# Mutating a nanobody against a methyltransferase domain protein

The target is a methyltransferase type 12 domain-containing protein from Ruegeria pomeroyi. The site, near the C-terminal end of the sequence shown, comprises a helix, a neighboring strand and adjoining loops.

Target sequence: MSETRDCPVLRGYAAAAEALYAVWEGLSSEAVLAPVLADLPAEPGRCLDLGAGSGRDAAWLSGRAHRVWAAEPVAEFRAAGRRLHAAAAITWVDDSLPDLARVRALGLRFDLILAIGVFHHLTPTAQQQGLSAALALLSARGRMILSLRHGPTPPTRPGHPVDTDALVATALEQGVQVRRLIRDHPSLLPDNRAAGVRRDWLCLSRE

Starting nanobody: DVQLVESGGGLVQPGGSLRLSCAASESISSILLLAWYRQGPGEQRELVAVILSSGRAQYADSVKGRFTISRDNAKNMVYLLMSNLRPEDTAVYYCNRLFYEPWGQGTQVTVSS

Folding the sequences together gives this model.
């Protein structure tokens, strides 16, 4: 069993953990997910939050009667999430893209998978691998929602280009349909907007 | 930016066929995802078919088995072959890169007895 996942991007997140989750917890999930609220499942089900951070969205989903698993490799974020969202029923998993080895070992399928602002930390090859791994975890009517960051990243938390059309093509080849794609949506955070950070919102569905 | 112009619409009887054409202003060989959409009277625009640069295609359930999307990279053309047309296929049809804006003027297809 791996004891840690130590890489530059994860070290950068760990080093800035308190400042980052203070910002994230200052935003509501309704505001963050506004572009794609209509794509969320209407009925409670199993939800997986990939790169859950401090658990803002996971807790929000739990409050909407979902059973929630939060995959987050940064220990500082999992600890903050357990503390800040102690009343929320969240199962935390020390796991990450692209492999999702511990999530896969659960033997579960998910009705909703969220990946908000995480794919840009993967190389293009790992983005493809991670998408395929996540899509394999969808239930028969499951949906996946991705926020795909474009634009600069801090040097301590480096990113890679994300080719949204390539990810869509991979999903289509696997029989997964595109429910919605919103391109070049402005970042909710003012500093990111000023820096030119843009996001594509991609909603995928098996049905 | 690539300009995409639709043509080939018209009036057709139920059970009939039409082929819609989409002419691109520049090379489409590097465009991974091209699509046909339609918008019926009082309805929201819906995705009808998608074609990848590989030639693989995906269709909405409502048209599967009746419509065929194709692309000709040498001619910078995308096509939608519609067969066994029904009155509910009446719509303005649009060609675009998948989920890009802005939209062209589209081409009207009317299926009426």
């Amino acid at each position: 069993m791996s004891e840690t996942r130590d890489c530059p991007v994860l070290r950068g997140y760990a080093a800035a953990a308190e400042a980052l989750y203070a910002v994230w917890e200052g935003l509501s999930s309704e505001a963050v997910l506004a572009p794609v609220l209509a794509d969320l499942p209407a009925e409670p089900g199993r939800c997986l939050d990939l790169g859950a951070g401090s658990g803002r969205d996971a807790a929000w989903l739990s409050g909407r009667a979902h059973r929630v698993w939060a995959a987050e490799p940064v220990a500082e974020f999992r600890a903050a999430g357990r503390r800040l969202h102690a009343a929320a029923a969240i199962t935390w998993v020390d796991d990450s893209l692209p492999d999702l080895a511990r999530v896969r070992a659960l033997g579960l399928r998910f009705d909703l998978i969220l990946a908000i602002g995480v794919f840009h930390h993967l190389t293009p090859t790992a983005q493809q691998q991670g998408l395929s791994a996540a899509l394999a975890l969808l239930s028969a009517r499951g949906r996946m929602i991705l926020s795909l960051r474009h634009g600069p990243t801090p040097p301590t938390r480096p990113g890679h280009p994300v080719d949204t059309d390539a990810l869509v093509a991979t999903a289509l080849e696997q029989g997964v349909q595109v429910r919605r794609l919103i391109r070049d949506h402005p970042s909710l955070l003012p500093d990111n907007r000023a820096a030119g950070v843009r996001r594509d919102w991609l909603c995928l569905s098996r049905e | 930016d690539v300009q995409l112009v639709e043509s080939g619409g018209g009036l057709v009887q139920p059970g009939g066929s039409l082929r819609l054409s989409c002419a691109a202003s520049e090379s489409i060989s590097s465009i991974l995802l091209l699509a046909w959409y339609r918008q019926g009277p009082g309805e929201q625009r819906e995705l009808v078919a998608v074609i990848l640069s590989s030639g693989r295609a995906q269709y909405a359930d409502s048209v599967k088995g009746r419509f065929t999307i194709s692309r000709d990279n040498a001619k910078n053309m995308v096509y939608l072959l519609m067969s066994n047309l029904r009155p509910e296929d009446t719509a303005v049809y649009y060609c675009n890169r998948l989920f890009y804006e802005p939209w062209g003027q589209g081409t009207q297809v009317t299926v009426s007895s």

Numbering is sequential along each chain, without antibody-specific conventions. Target residues here run from D165 to R183, and all lower numbers belong to the binder. Every structure and outcome is a computed prediction, untested by experiment.

Each variant is compared with the parent sequence, the best design so far. Its mutations are kept only if it becomes the new parent.

## S to M at position 54

S54, in CDR2, grazes the target's E173. For this mutation, predicted binding suffers. The variant has no reliable docked arrangement, and so marginal a starting contact does little to explain why.

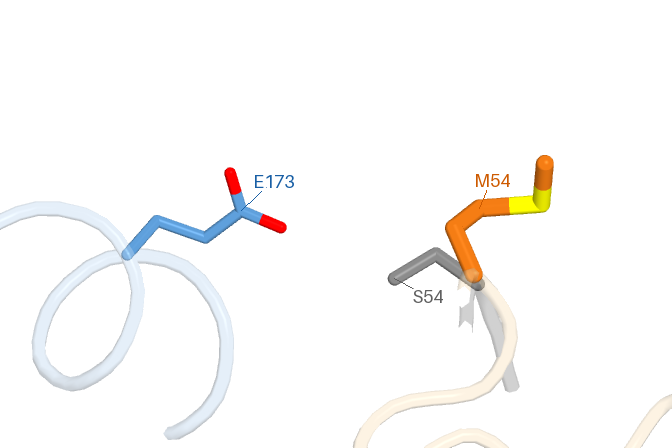
S to M at position 54 beside E173, with the old side chain gray, the new one orange and target residues blue. In every panel, a dashed line is a polar contact in that particular model; the description keeps to bonds found in a majority of the models.

## F to V at position 99, Y to D at position 100

In CDR3, F99 rests against V178 and L181 of the target strand, and Y100 against R183. The change is predicted to hurt binding greatly. No dependable pose emerges. Removing both rings probably costs packing surface, though their contributions cannot be separated.

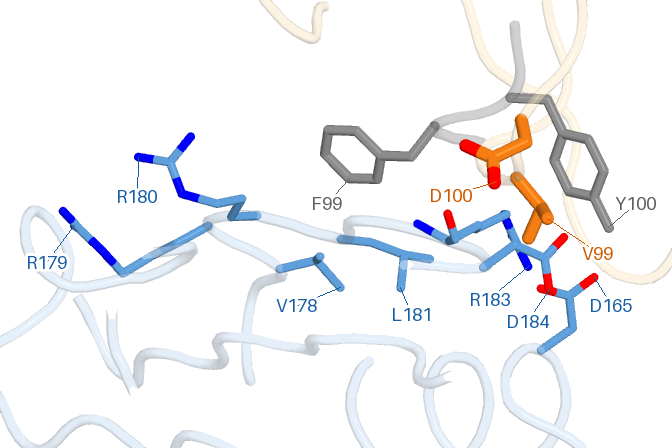
V99 and D100, overlaid on the parent's pose, near V178, L181 and R183.

## L to E at position 32, Y to L at position 100

L32, in CDR1, lies against D165 and A166 of the target helix, while Y100 meets R183. Modelled binding is judged far worse than the parent's. The binder's placement becomes uncertain. Glutamate may be repelled by D165, but losing the tyrosine could also matter.

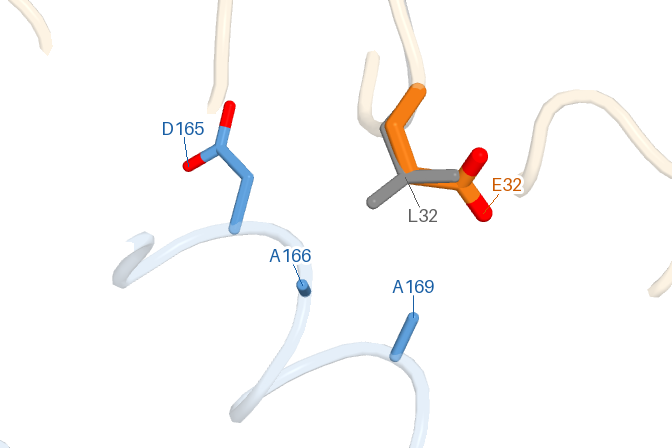
L to E at position 32, with D165, A166 and A169.

## L to K at position 52, F to L at position 99

L52, in CDR2, covers A169, L172 and E173, and F99 contacts V178 and L181. These mutations strongly disfavor predicted binding. The complex has no convincing geometry. Lysine may bring charge onto a partly nonpolar surface, while leucine may cover the strand less well than a ring.

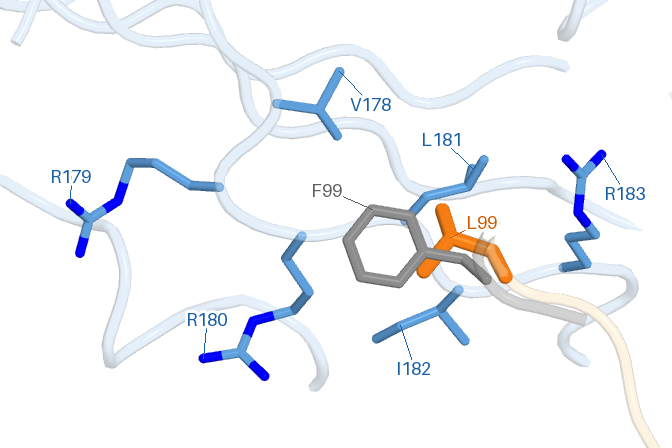
F to L at position 99, overlaid on the parent's pose, near V178, L181 and R183.

## L to F at position 98, F to Y at position 99

L98 makes a backbone hydrogen bond with R183, and F99 sits on V178 and L181. When both mutations are introduced, predicted binding improves, and this becomes the parent sequence.

F98 keeps the hydrogen bond and reaches V168, V178 and L181, spanning helix and strand. Y99 touches L181 and adds a backbone hydrogen bond with R183, while the binder's V50 now meets L172. Fuller coverage of the hydrophobic patch is a likely reason, but the credit belongs to the pair.

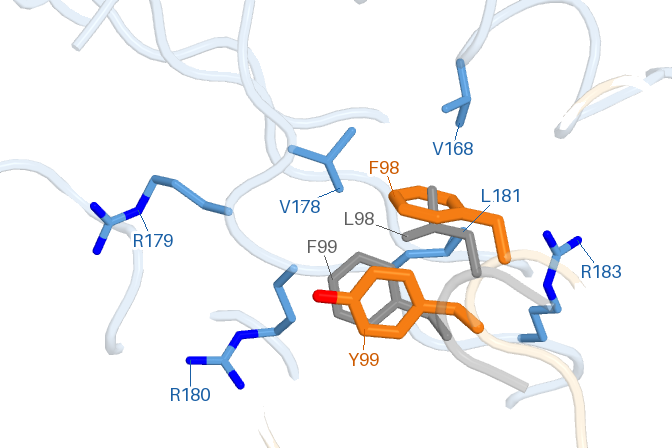
F98 and Y99 with V168, V178, L181 and R183.

## Y to G at position 99

Y99 contacts L181 and hydrogen-bonds with R183. Under this mutation, predicted affinity moves downward. Glycine only brushes R183. Although the binder's Q58 gains a hydrogen bond to the V178 backbone, L32, L33 and V50 each lose a helix contact. The ring probably helps seat the whole binder, and glycine may also loosen the loop.

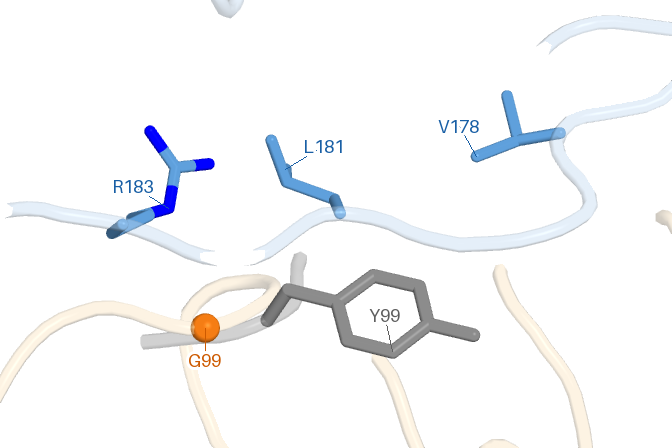
Y to G at position 99, with V178, L181 and R183.

## L to I at position 32, R to I at position 97

L32 touches D165 and A166, and R97, in CDR3, forms a salt bridge with D165. With these mutations, computed binding suffers. I32 keeps the same partners, but I97 hardly reaches the target. Y99 gains V178, while F98 loses L181 and Y100 loses contacts with D165 and R183. The missing salt bridge is a plausible cause, though it is not isolated.

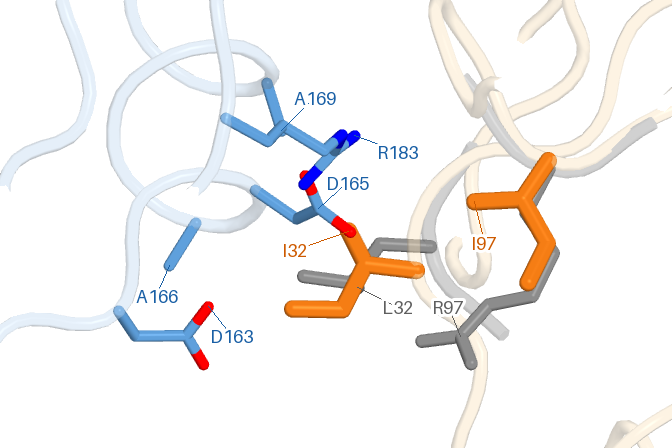
I32 and I97 with D165, A166, A169 and R183.

## Y to E at position 100

In this parent, Y100 lies against D165 and R183 and hydrogen-bonds with D165. The change hurts predicted binding. E100 forms a salt bridge with R183 but gives up D165, suggesting that the aspartate is the more valuable partner.

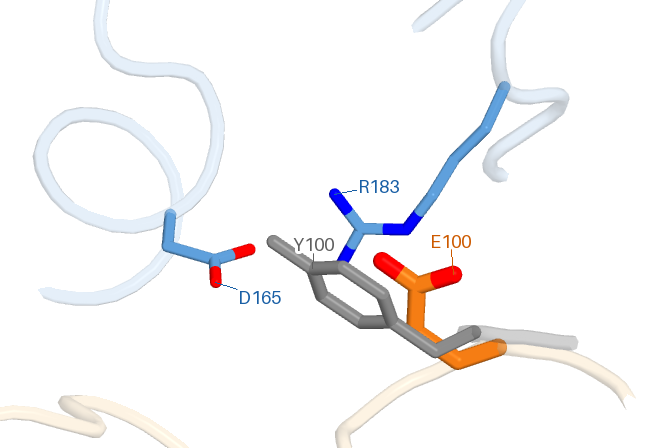
Y to E at position 100, with D165 and R183.

## Y to F at position 100

This mutation removes only the hydroxyl from Y100, which hydrogen-bonds with D165. Predicted binding is judged worse. F100 still leans on R183 but no longer meets D165. R97 also loses its salt bridge, and F98 its contact with L181. The hydroxyl seems to help organize the surrounding loop.

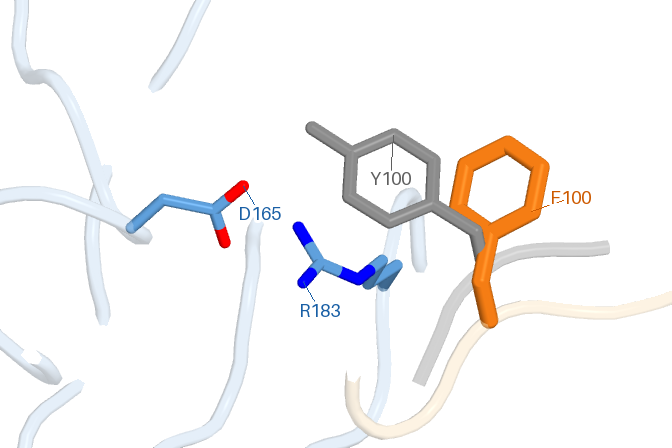
Y to F at position 100, with D165 and R183.

## L to Y at position 33, F to Y at position 98

L33, in CDR1, nestles against D165, V168 and A169, and F98 covers V168, V178 and L181. The mutations heavily disfavor modelled binding. No trustworthy pose is found. A ring at 33 may crowd the helix, or a hydroxyl at 98 may be buried without a partner.

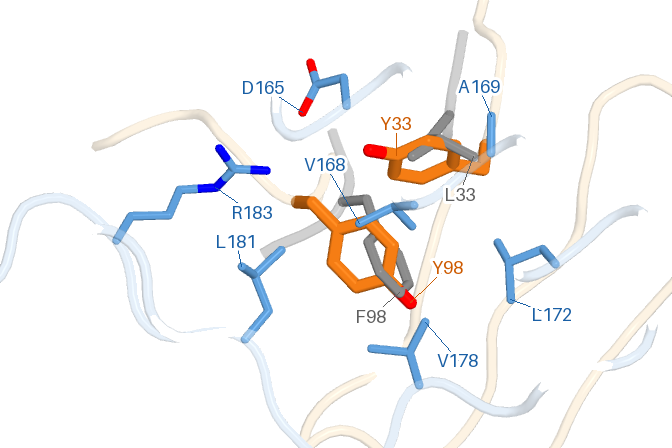
Y33 and Y98 with D165, V168, A169, V178 and L181.

## S to T at position 54, Y to D at position 99

S54 skims E173, while Y99 engages L181 and R183. When these mutations enter the parent sequence, predicted binding weakens sharply. The docking is unresolved. A small, charged aspartate seems ill suited to the hydrophobic strand, although threonine may contribute.

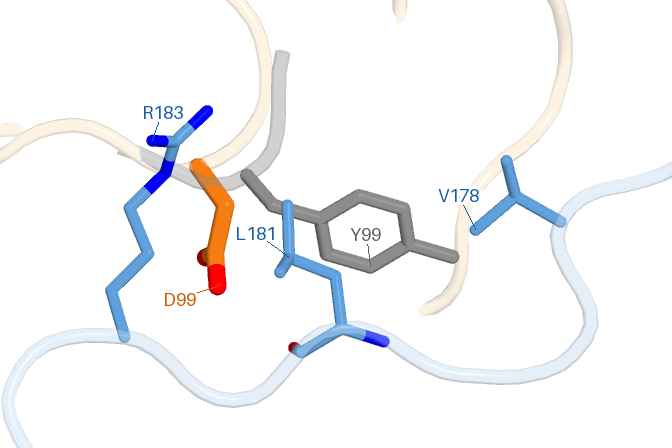
Y to D at position 99, with V178, L181 and R183.

## S to N at position 54, Y to D at position 100

S54 is at the edge of E173, and Y100 spans D165 and R183. Under this pair, expected affinity falls steeply. The binder finds no well-defined position. Aspartate at 100 could repel D165, but asparagine's effect is unknown.

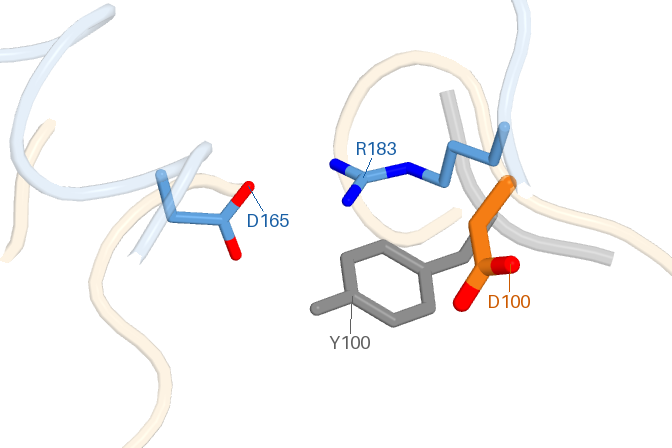
Y to D at position 100, with D165 and R183.

## S to D at position 54, Y to H at position 100

The parent again has S54 just touching E173 and Y100 bonded to D165. For this combination, predicted binding suffers. D54 puts negative charge near E173. H100 contacts and hydrogen-bonds with R183 but leaves D165, and R97's salt bridge disappears. Either repulsion or the loss of D165 could be responsible.

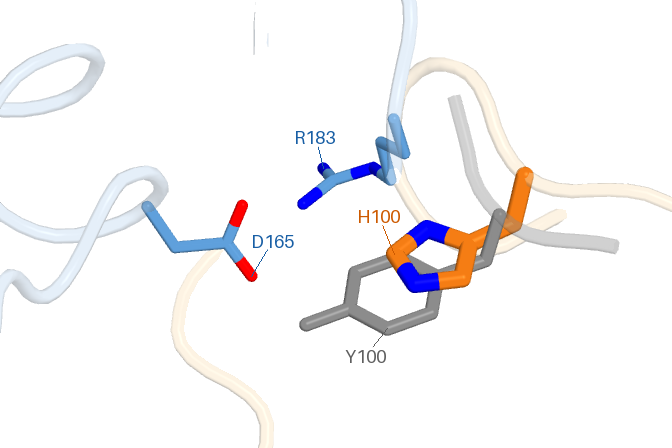
Y to H at position 100, with D165 and R183.

## Y to R at position 100

Y100 touches R183 and offers its hydroxyl to D165. The change helps predicted binding, and the variant becomes the parent sequence.

R100 forms a salt bridge with D165 as R97 loses its own, and L32 shifts from A166 to A169. R100 still lies against R183 despite their shared charge, as arginines can when their flat ends stack. Of the replacements tried at 100, only arginine is seen to keep a polar link to D165, which probably outweighs the repulsion.

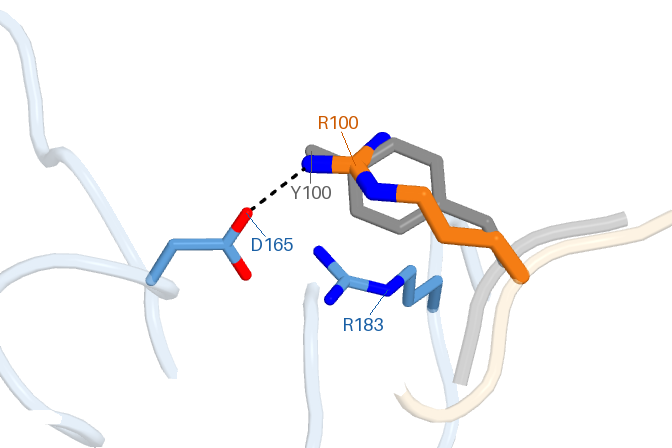
Y to R at position 100, with D165 and R183.

## L to Y at position 32

L32 now rests on D165 and A169. Against the parent, computed binding is judged far worse. Y32 touches D165 and A166, as leucine did earlier, so contacts alone do not explain the drop. The ring may be too bulky against the helix.

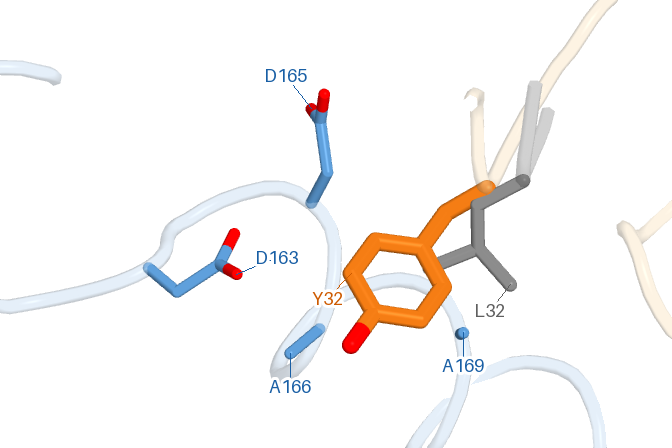
L to Y at position 32, with D165, A166 and A169.

## R to D at position 97

R97 now has only a glancing contact with R183. This mutation strongly disfavors predicted binding. Q58 gains a hydrogen bond to the V176 backbone, but D97 brings negative charge near D165. Repulsion is the likely cause, suggesting that charge can matter even where direct contact is slight.

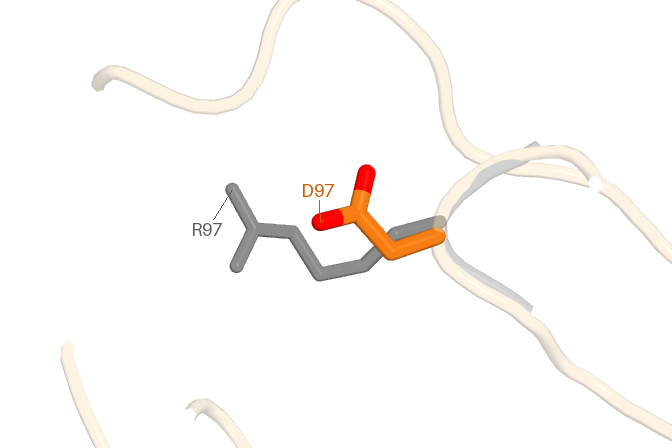
R to D at position 97, with no target residue near enough to be drawn.

## R to F at position 56, A to T at position 57

In CDR2, R56 lies against E173, having lost the salt bridge it made in the starting design. A57 has no consistent target contact. When both mutations are introduced, predicted binding improves greatly, and both are kept.

F56 covers L172 as well as E173, while T57 stays off the target. Q58 leaves L172 and hydrogen-bonds to the V176 backbone. Aromatic packing on the helix is the likeliest reason, though threonine could help indirectly by shaping the loop.

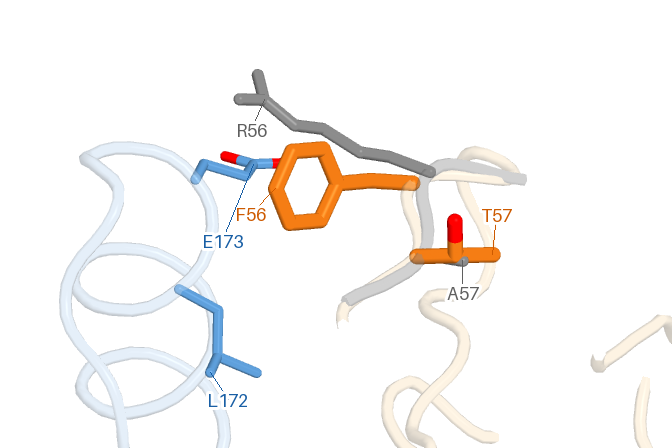
F56 and T57 with L172 and E173.

## What this target wants from a binder

The best design overall carries F56, T57, F98, Y99 and R100. Its modelled interface is confident, and it is predicted to bind far better than the starting nanobody.

Final sequence: DVQLVESGGGLVQPGGSLRLSCAASESISSILLLAWYRQGPGEQRELVAVILSSGFTQYADSVKGRFTISRDNAKNMVYLLMSNLRPEDTAVYYCNRFYREPWGQGTQVTVSS

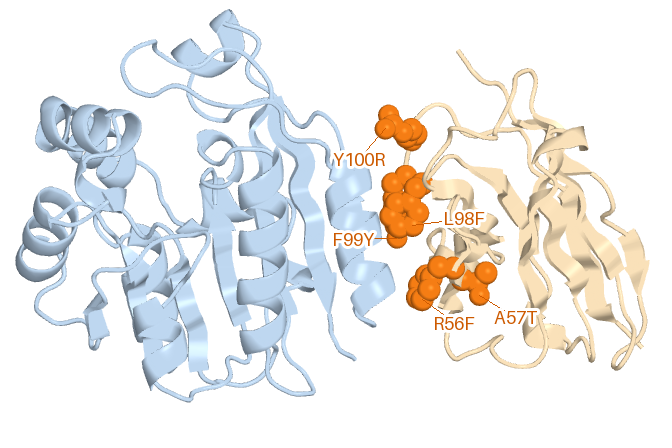
The whole final complex, with the target pale blue, the binder pale orange and side chains that differ from the start as orange spheres.

The predictions favor aromatic side chains at binder positions 98 and 99, covering the target's V168, V178 and L181, with backbone hydrogen bonds to R183. At 100 they favor a side chain that bonds with D165, with arginine ahead of tyrosine.

Along the target helix, the favored design keeps leucines at 32 and 33 against D165 and A169. V50, L52 and F56 provide nonpolar cover around L172 and E173, and Q58 hydrogen-bonds to the backbone of the following loop.

The predictions argue against acidic residues near D165, especially at 97 and 100, and against tyrosine at 32 or removing the ring at 99. No variant that replaces S54 is favored. Tyrosine at 33 or 98 and lysine at 52 also look risky, though each was tried only alongside another mutation.